User: Which surface of the target, a CinA family protein from an unclassified Microbacterium, does this 90-residue minibinder cover?

Target: MDVTEKIGELATAAGIRVAAAESLTGGQVCTALGATPGASDWFAGGVVAYTIETKNLVLGVPEDIDPCSAECARTMAAGVRDALEVDAAVATTGVGGPDPQDGHAPGTVFIGWARGPHAGAREFSFEGDDPEQIVEATTHAALEMLAEVLDGASGVDDR

Starting binder: GYDIKELEETVIEKEDFTTILQYYEKDGNKNARIVIIVKPEEKEERKKVLKELAEKGLALAKDIIENSPEPYPITLILPNNKEASKIKLN

Modelled complex:
């Protein structure tokens, strides 16, 4: 079963709606979710925020935070959950490459999650410095994280 | 993979910003995007314009979700100046 179809089945079974907040992935998480059959029933949409100013204004991320951090990813996920009034959310932020950014190597990414009143994040380190490959890997990891959050799997219950 | 078919695009060009409303279909599922490009480059002027437009964009997205007779998933995109030029050239 495709991960996006699994997300749709889990969200529908739980009677919940989901959203995504994106930075480096540029809307690819939202694109994958929106392409899923029946998405309008459970997927509200999302926010792509490239700058710290937009992360602050729309998602509530503090302006002085490192965008490549667990705190940023967690706050982005909680922010879009609240902004779009959904029950679960996933967020992506990090370094897509090819160059390092603020001391972080390309492929250093954080995927945030929110479910109900809880939120967290997980760090990933993808190999290489090709932006397309890093973004694709991050998009897939974000979709897997959202599925885990909806399913209640371990790793996303850590607080 | 998915197939994307552009259905409709509206561009609203103003002195301080450009708003692009895109309706499209992804693998048979209708979707919409609101892209807001802020023109001022000076940091405080950009922030002022962006604050107003982000709030309006979010309110529009929520209105579409809640009140459209056929609601679409909606994505609000707030590009940096570098990414904005890539979006406008399509």
């Amino acid at each position: 079963m495709d991960v996006t179809e699994k997300i749709g089945e889990l969200a529908t079974a739980a009677g919940i709606r989901v959203a995504a907040a994106e930075s480096l992935t540029g809307g690819q998480v939202c694109t994958a979710l929106g392409a899923t059959p029946g998405a309008s029933d459970w997927f509200a949409g999302g926010v792509v925020a490239y700058t710290i100013e937009t992360k602050n204004l729309v998602l509530g991320v503090p302006e002085d935070i490192d965008p490549c951090s667990a705190e940023c990813a967690r706050t982005m996920a909680a922010g879009v959950r609240d902004a779009l009034e959904v029950d679960a959310a996933v967020a992506t932020t990090g370094v897509g490459g090819p160059d390092p950014q603020d001391g972080h190597a390309p492929g250093t990414v954080f995927i945030g999650w929110a479910r109900g009143p809880h939120a967290g994040a997980r760090e990933f380190s993808f190999e290489g410095d090709d932006p397309e490959q890093i973004v694709e890997a991050t998009t897939h990891a974000a979709l897997e994280m959202l599925a885990e959050v909806l399913d209640g799997a371990s790793g996303v219950d850590d607080r | 993979g998915y197939d994307i078919k552009e259905l409709e695009e509206t561009v609203i060009e103003k002195e301080d910003f450009t708003t692009i409303l895109q309706y499209y279909e992804k693998d048979g599922n209708k979707n919409a995007r609101i892209v807001i490009i802020v023109k001022p480059e000076e940091k405080e002027e950009r922030k002022k314009v962006l604050k107003e437009l982000a709030e309006k964009g979010l309110a529009l997205a929520k209105d579409i979700i809640e009140n459209s007779p056929e609601p679409y998933p909606i994505t609000l995109i707030l590009p940096n100046n570098k990414e904005a030029s890539k979006i406008k050239l399509n």

Reply: It covers the target strand from Gly45 to Ala49 and the neighbouring helices and loops. The binder's fourth strand pairs with that strand through backbone hydrogen bonds. Its first helix lies against target Leu57 and Ala83, while its second strand and nearby residues cover target Thr31 and Ala35. All structures and binding changes here are computational predictions, not observations.

User: Binder Pro73, in the loop before the fourth strand, rests against target Ser40 and Phe43. Rate P73K as positive, negative, or null for predicted affinity.

Reply: Negative, most likely, so the start remains the running best. The variant has no reliable modelled placement. Proline's rigid ring may help position the strand in a way that flexible, charged lysine cannot.

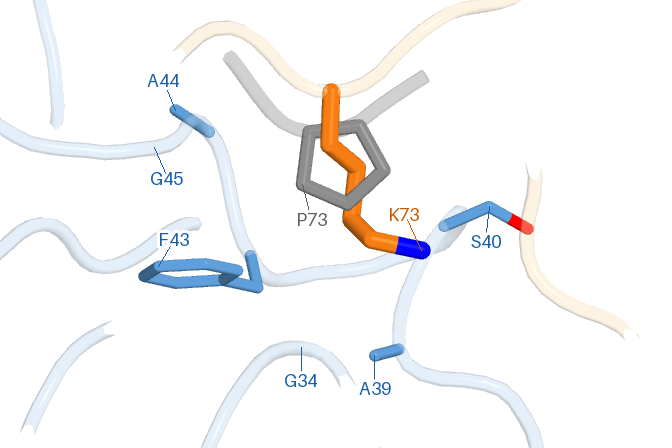
Binder P73K near target Ser40 and Phe43, with the old side chain gray, the new one orange and target residues blue. In every panel, a dashed line is a polar contact in that particular model; some don't hold up in repeat predictions, and the text doesn't count them.

User: Binder Ile74, in the fourth strand, makes backbone hydrogen bonds with target Ala44 and Gly46. Tell me what I74Q does to affinity.

Reply: It lowers predicted affinity and is dropped. The new contacts are uncertain, but polar glutamine is plausibly a poor substitute for a nonpolar side chain where the strands meet.

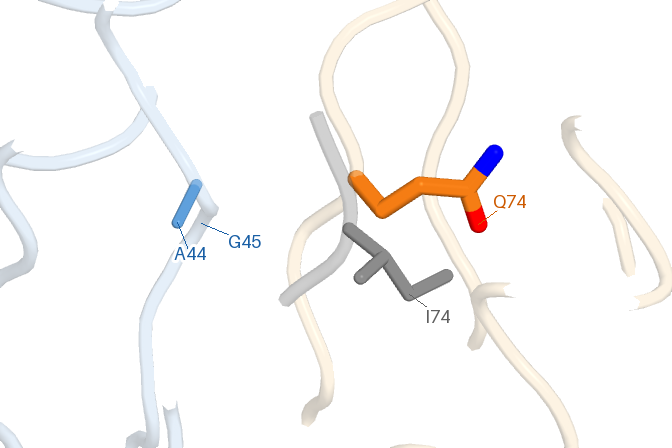
Binder I74Q beside target Ala44 and Gly45.

User: Further along, binder Leu78 pairs with the backbone of target Val48 and touches Thr54. Is binding preserved in the L78H variant?

Reply: No, predicted binding is reduced, and leucine stays. The complex is too uncertain to read, though histidine's flat, polar ring may fit badly against the target helix.

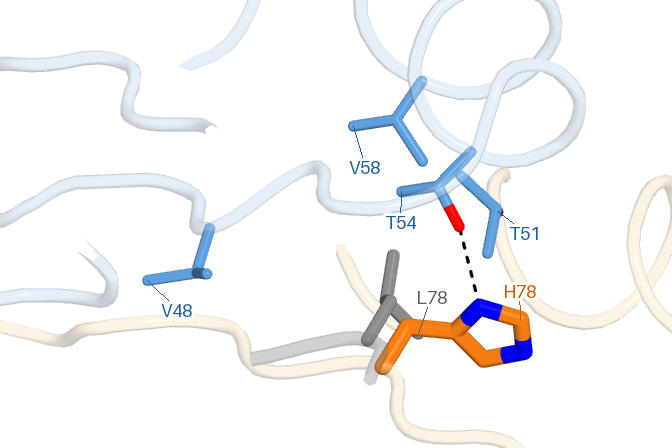
Binder L78H with target Val48, Thr54 and Val58.

User: Binder Leu50, in the first helix, sits against target Leu57. How does L50K rate?

Reply: Negative, by prediction, so the start is still the running best. No dependable bound arrangement emerges. Putting a charge into a leucine-to-leucine contact probably costs hydrophobic packing.

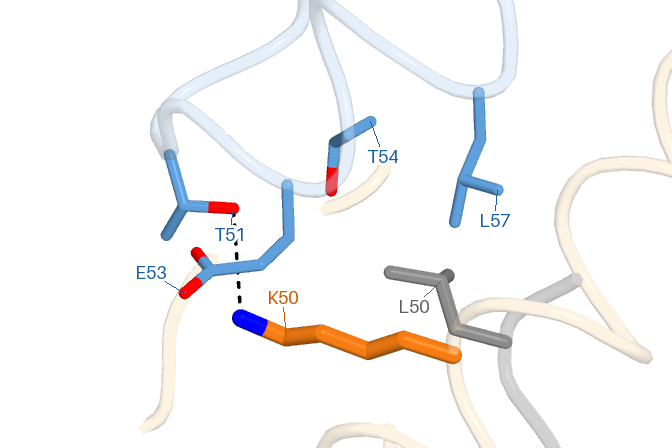
Binder L50K with target Glu53, Thr54 and Leu57.

User: Binder Lys26, in the second strand, touches target Thr31 and Ala35 and hydrogen-bonds to that threonine. Tell me what K26L does to affinity.

Reply: It raises predicted affinity greatly, and this variant becomes the running best. Leu26 loses the hydrogen bond but still touches both residues. Their methyl groups likely suit leucine, which can cover them without the cost of drawing a charge out of water.

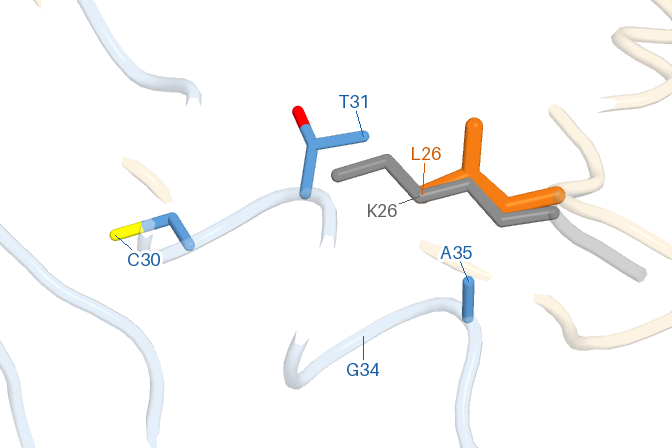
Binder K26L with target Thr31, Gly34 and Ala35.

User: Binder Asn29, in the third strand, hydrogen-bonds to the backbone of target Ala35. Is binding preserved when N29Q is added?

Reply: Yes, essentially preserved in the prediction, so the running best keeps Asn29. The longer glutamine lies along target Ala35, Thr36 and Pro37 and bonds to the Gly38 backbone instead, while binder Leu58 gains contact with target Val58. Trading one hydrogen bond for another may leave little net change.

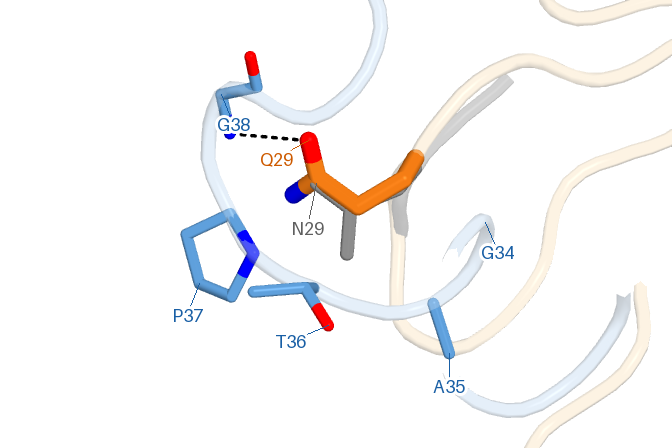
Binder N29Q beside target Gly34 through Gly38.

User: Back at binder Ile74, with its backbone bonds to target Ala44 and Gly46, rate I74M.

Reply: Most likely null for predicted affinity, and it is not carried forward. Methionine keeps the same bonds. Its tolerance suggests that glutamine's trouble is polarity more than lost branching, although that step lacks Leu26.

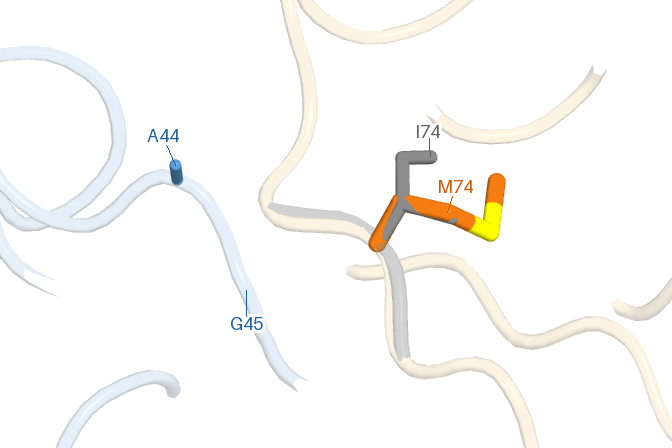
Binder I74M beside target Ala44 and Gly45.

User: And what does I74V do at that same backbone-paired position?

Reply: It raises predicted affinity, so Val74 joins Leu26 in the running best. The bonds to target Ala44 and Gly46 persist, so the contacts don't explain the gain. Taken together, the replacements here suggest a nonpolar site that accepts isoleucine or methionine but better fits the smaller, strand-favoring valine.

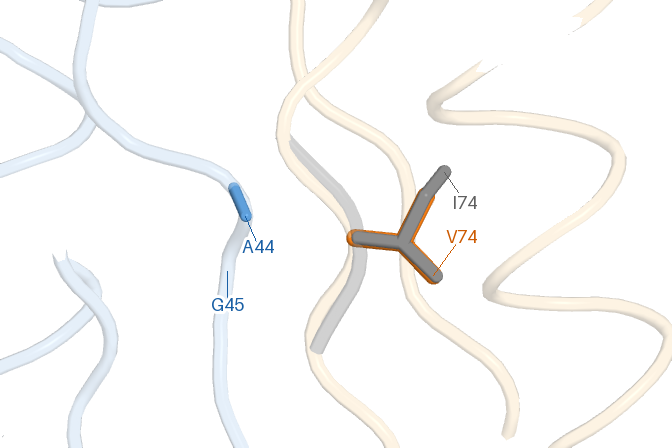
Binder I74V beside target Ala44 and Gly45.

User: Binder Tyr2, in the N-terminal loop, leans on target Thr31 and Ala35. Is binding preserved with Y2H?

Reply: Yes, computed binding is about the same, and tyrosine stays. Histidine touches the same pair, and binder Leu58 picks up target Val58. Either ring seems able to cover this spot.

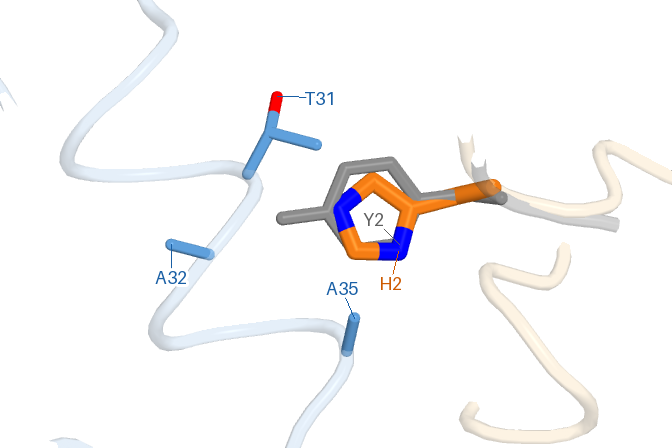
Binder Y2H with target Thr31, Ala32 and Ala35.

User: Binder Ile77, in the fourth strand, contacts target Val48. Rate I77S.

Reply: Null is the prediction, leaving the running best as it is. Serine only grazes target Val48 and Tyr50. Since losing that packing costs so little, this side chain probably contributes little.

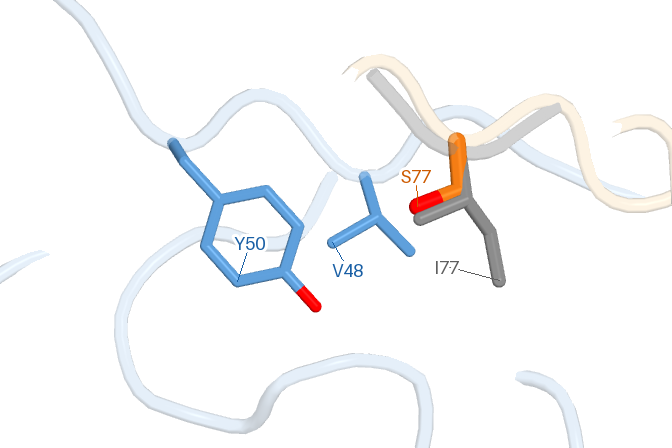
Binder I77S with target Val48 and Tyr50.

User: Binder Asn80, in the loop after that strand, now just brushes target Tyr50 and Thr51. Tell me what N80H does to affinity.

Reply: It leaves modelled affinity essentially unchanged and is set aside. Histidine settles against target Tyr50, but binder Pro79 loses its contact with that tyrosine, so the effects may cancel.

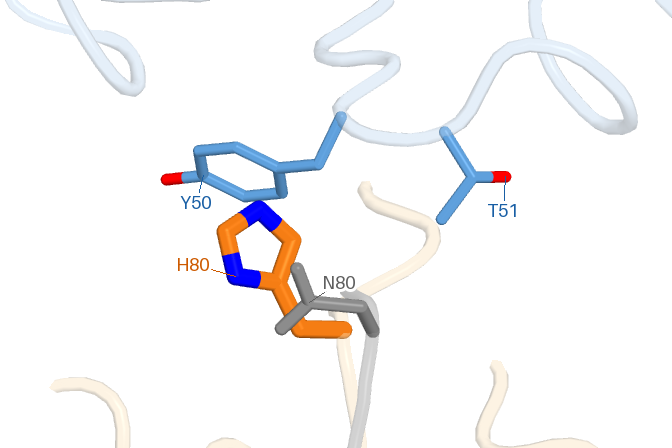
Binder N80H with target Tyr50 and Thr51.

User: Binder Pro79 ends the fourth strand and touches target Tyr50. Is binding preserved in the P79A variant?

Reply: Preserved and improved, by prediction, so Ala79 enters the running best. Alanine still touches target Tyr50, and binder Leu50 gains contact with target Thr54. Removing proline's backbone constraint may let the strand and nearby helix sit more snugly.

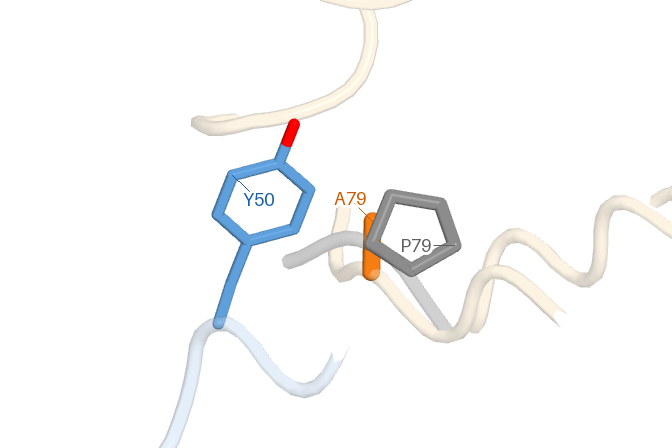
Binder P79A beside target Tyr50.

User: Binder Leu76, mid-strand, makes backbone bonds with target Gly46 and Val48. Rate L76F.

Reply: Probably null for computed affinity, so leucine remains. Phenylalanine keeps those bonds and reaches target Val58. Binder Ala54, Leu58 and Lys86 gain contacts with target Leu57, Val58 and Tyr50, respectively. However, binder Lys47 and Leu50 lose their packing against target Glu53 and Thr54, and binder Leu78 loses its backbone bond to target Val48. The bulkier ring seems to shift the interface for no net benefit.

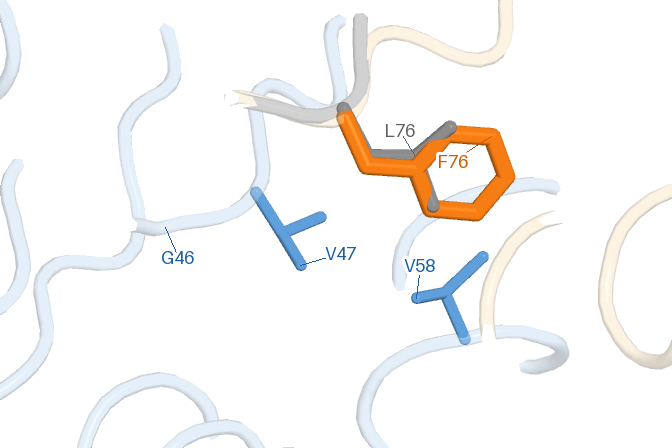
Binder L76F with target Gly46, Val47 and Val58.

User: Binder Glu83, in the second helix, lies against target Tyr50. What does E83D do to affinity?

Reply: It leaves predicted affinity about where it is, and glutamate stays. Aspartate still touches target Tyr50, as binder Lys86 now does, while binder Leu50 loses target Thr54. The acid's length appears to matter little.

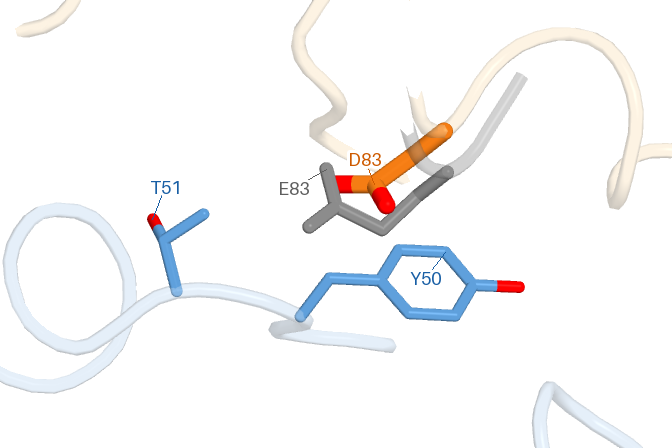
Binder E83D with target Tyr50 and Thr51.

User: Binder Pro73 still rests on target Ser40 and Phe43. Is binding preserved with P73V?

Reply: Yes, it is expected to be essentially preserved, and proline is retained. Valine keeps both contacts and adds target Ala39. Compared with lysine on the starting design, this suggests that a compact, nonpolar side chain matters more than proline's ring itself.

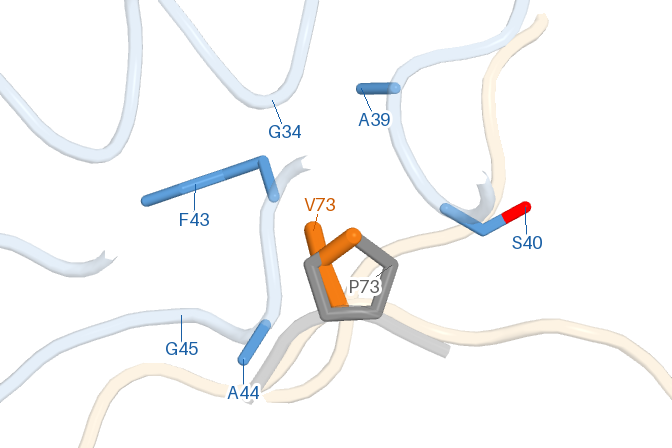
Binder P73V with target Ala39, Ser40 and Phe43.

User: Which design is best overall?

Reply: The one carrying K26L, I74V and P79A. It is predicted to bind far better than the start, and its interface is modelled with confidence.

Final binder: GYDIKELEETVIEKEDFTTILQYYELDGNKNARIVIIVKPEEKEERKKVLKELAEKGLALAKDIIENSPEPYPVTLILANNKEASKIKLN

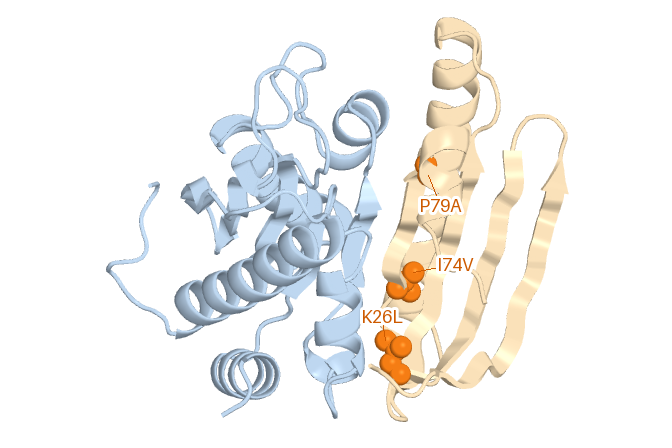
The final complex, with the target pale blue, the binder pale orange and the side chains that differ from the start as orange spheres.

User: What does this target want from a binder?

Reply: The predictions favor a binder strand whose positions 74, 76 and 78 pair with the backbone of target Ala44, Gly46 and Val48, supported by modestly sized nonpolar side chains. On the binder, that means proline or valine at 73, valine at 74, leucine at 78, and alanine over proline at 79, beside target Tyr50. Around the strand, they favor binder Leu26 over target Thr31 and Ala35, the largest single gain, and binder Leu50 against target Thr54 and Leu57.

They disfavor lysine at binder positions 26, 50 and 73, glutamine at 74 and histidine at 78. Binder positions 2, 29, 76, 77, 80 and 83 tolerate the replacements tried without improving, so extra contacts alone are no reason to expect tighter binding.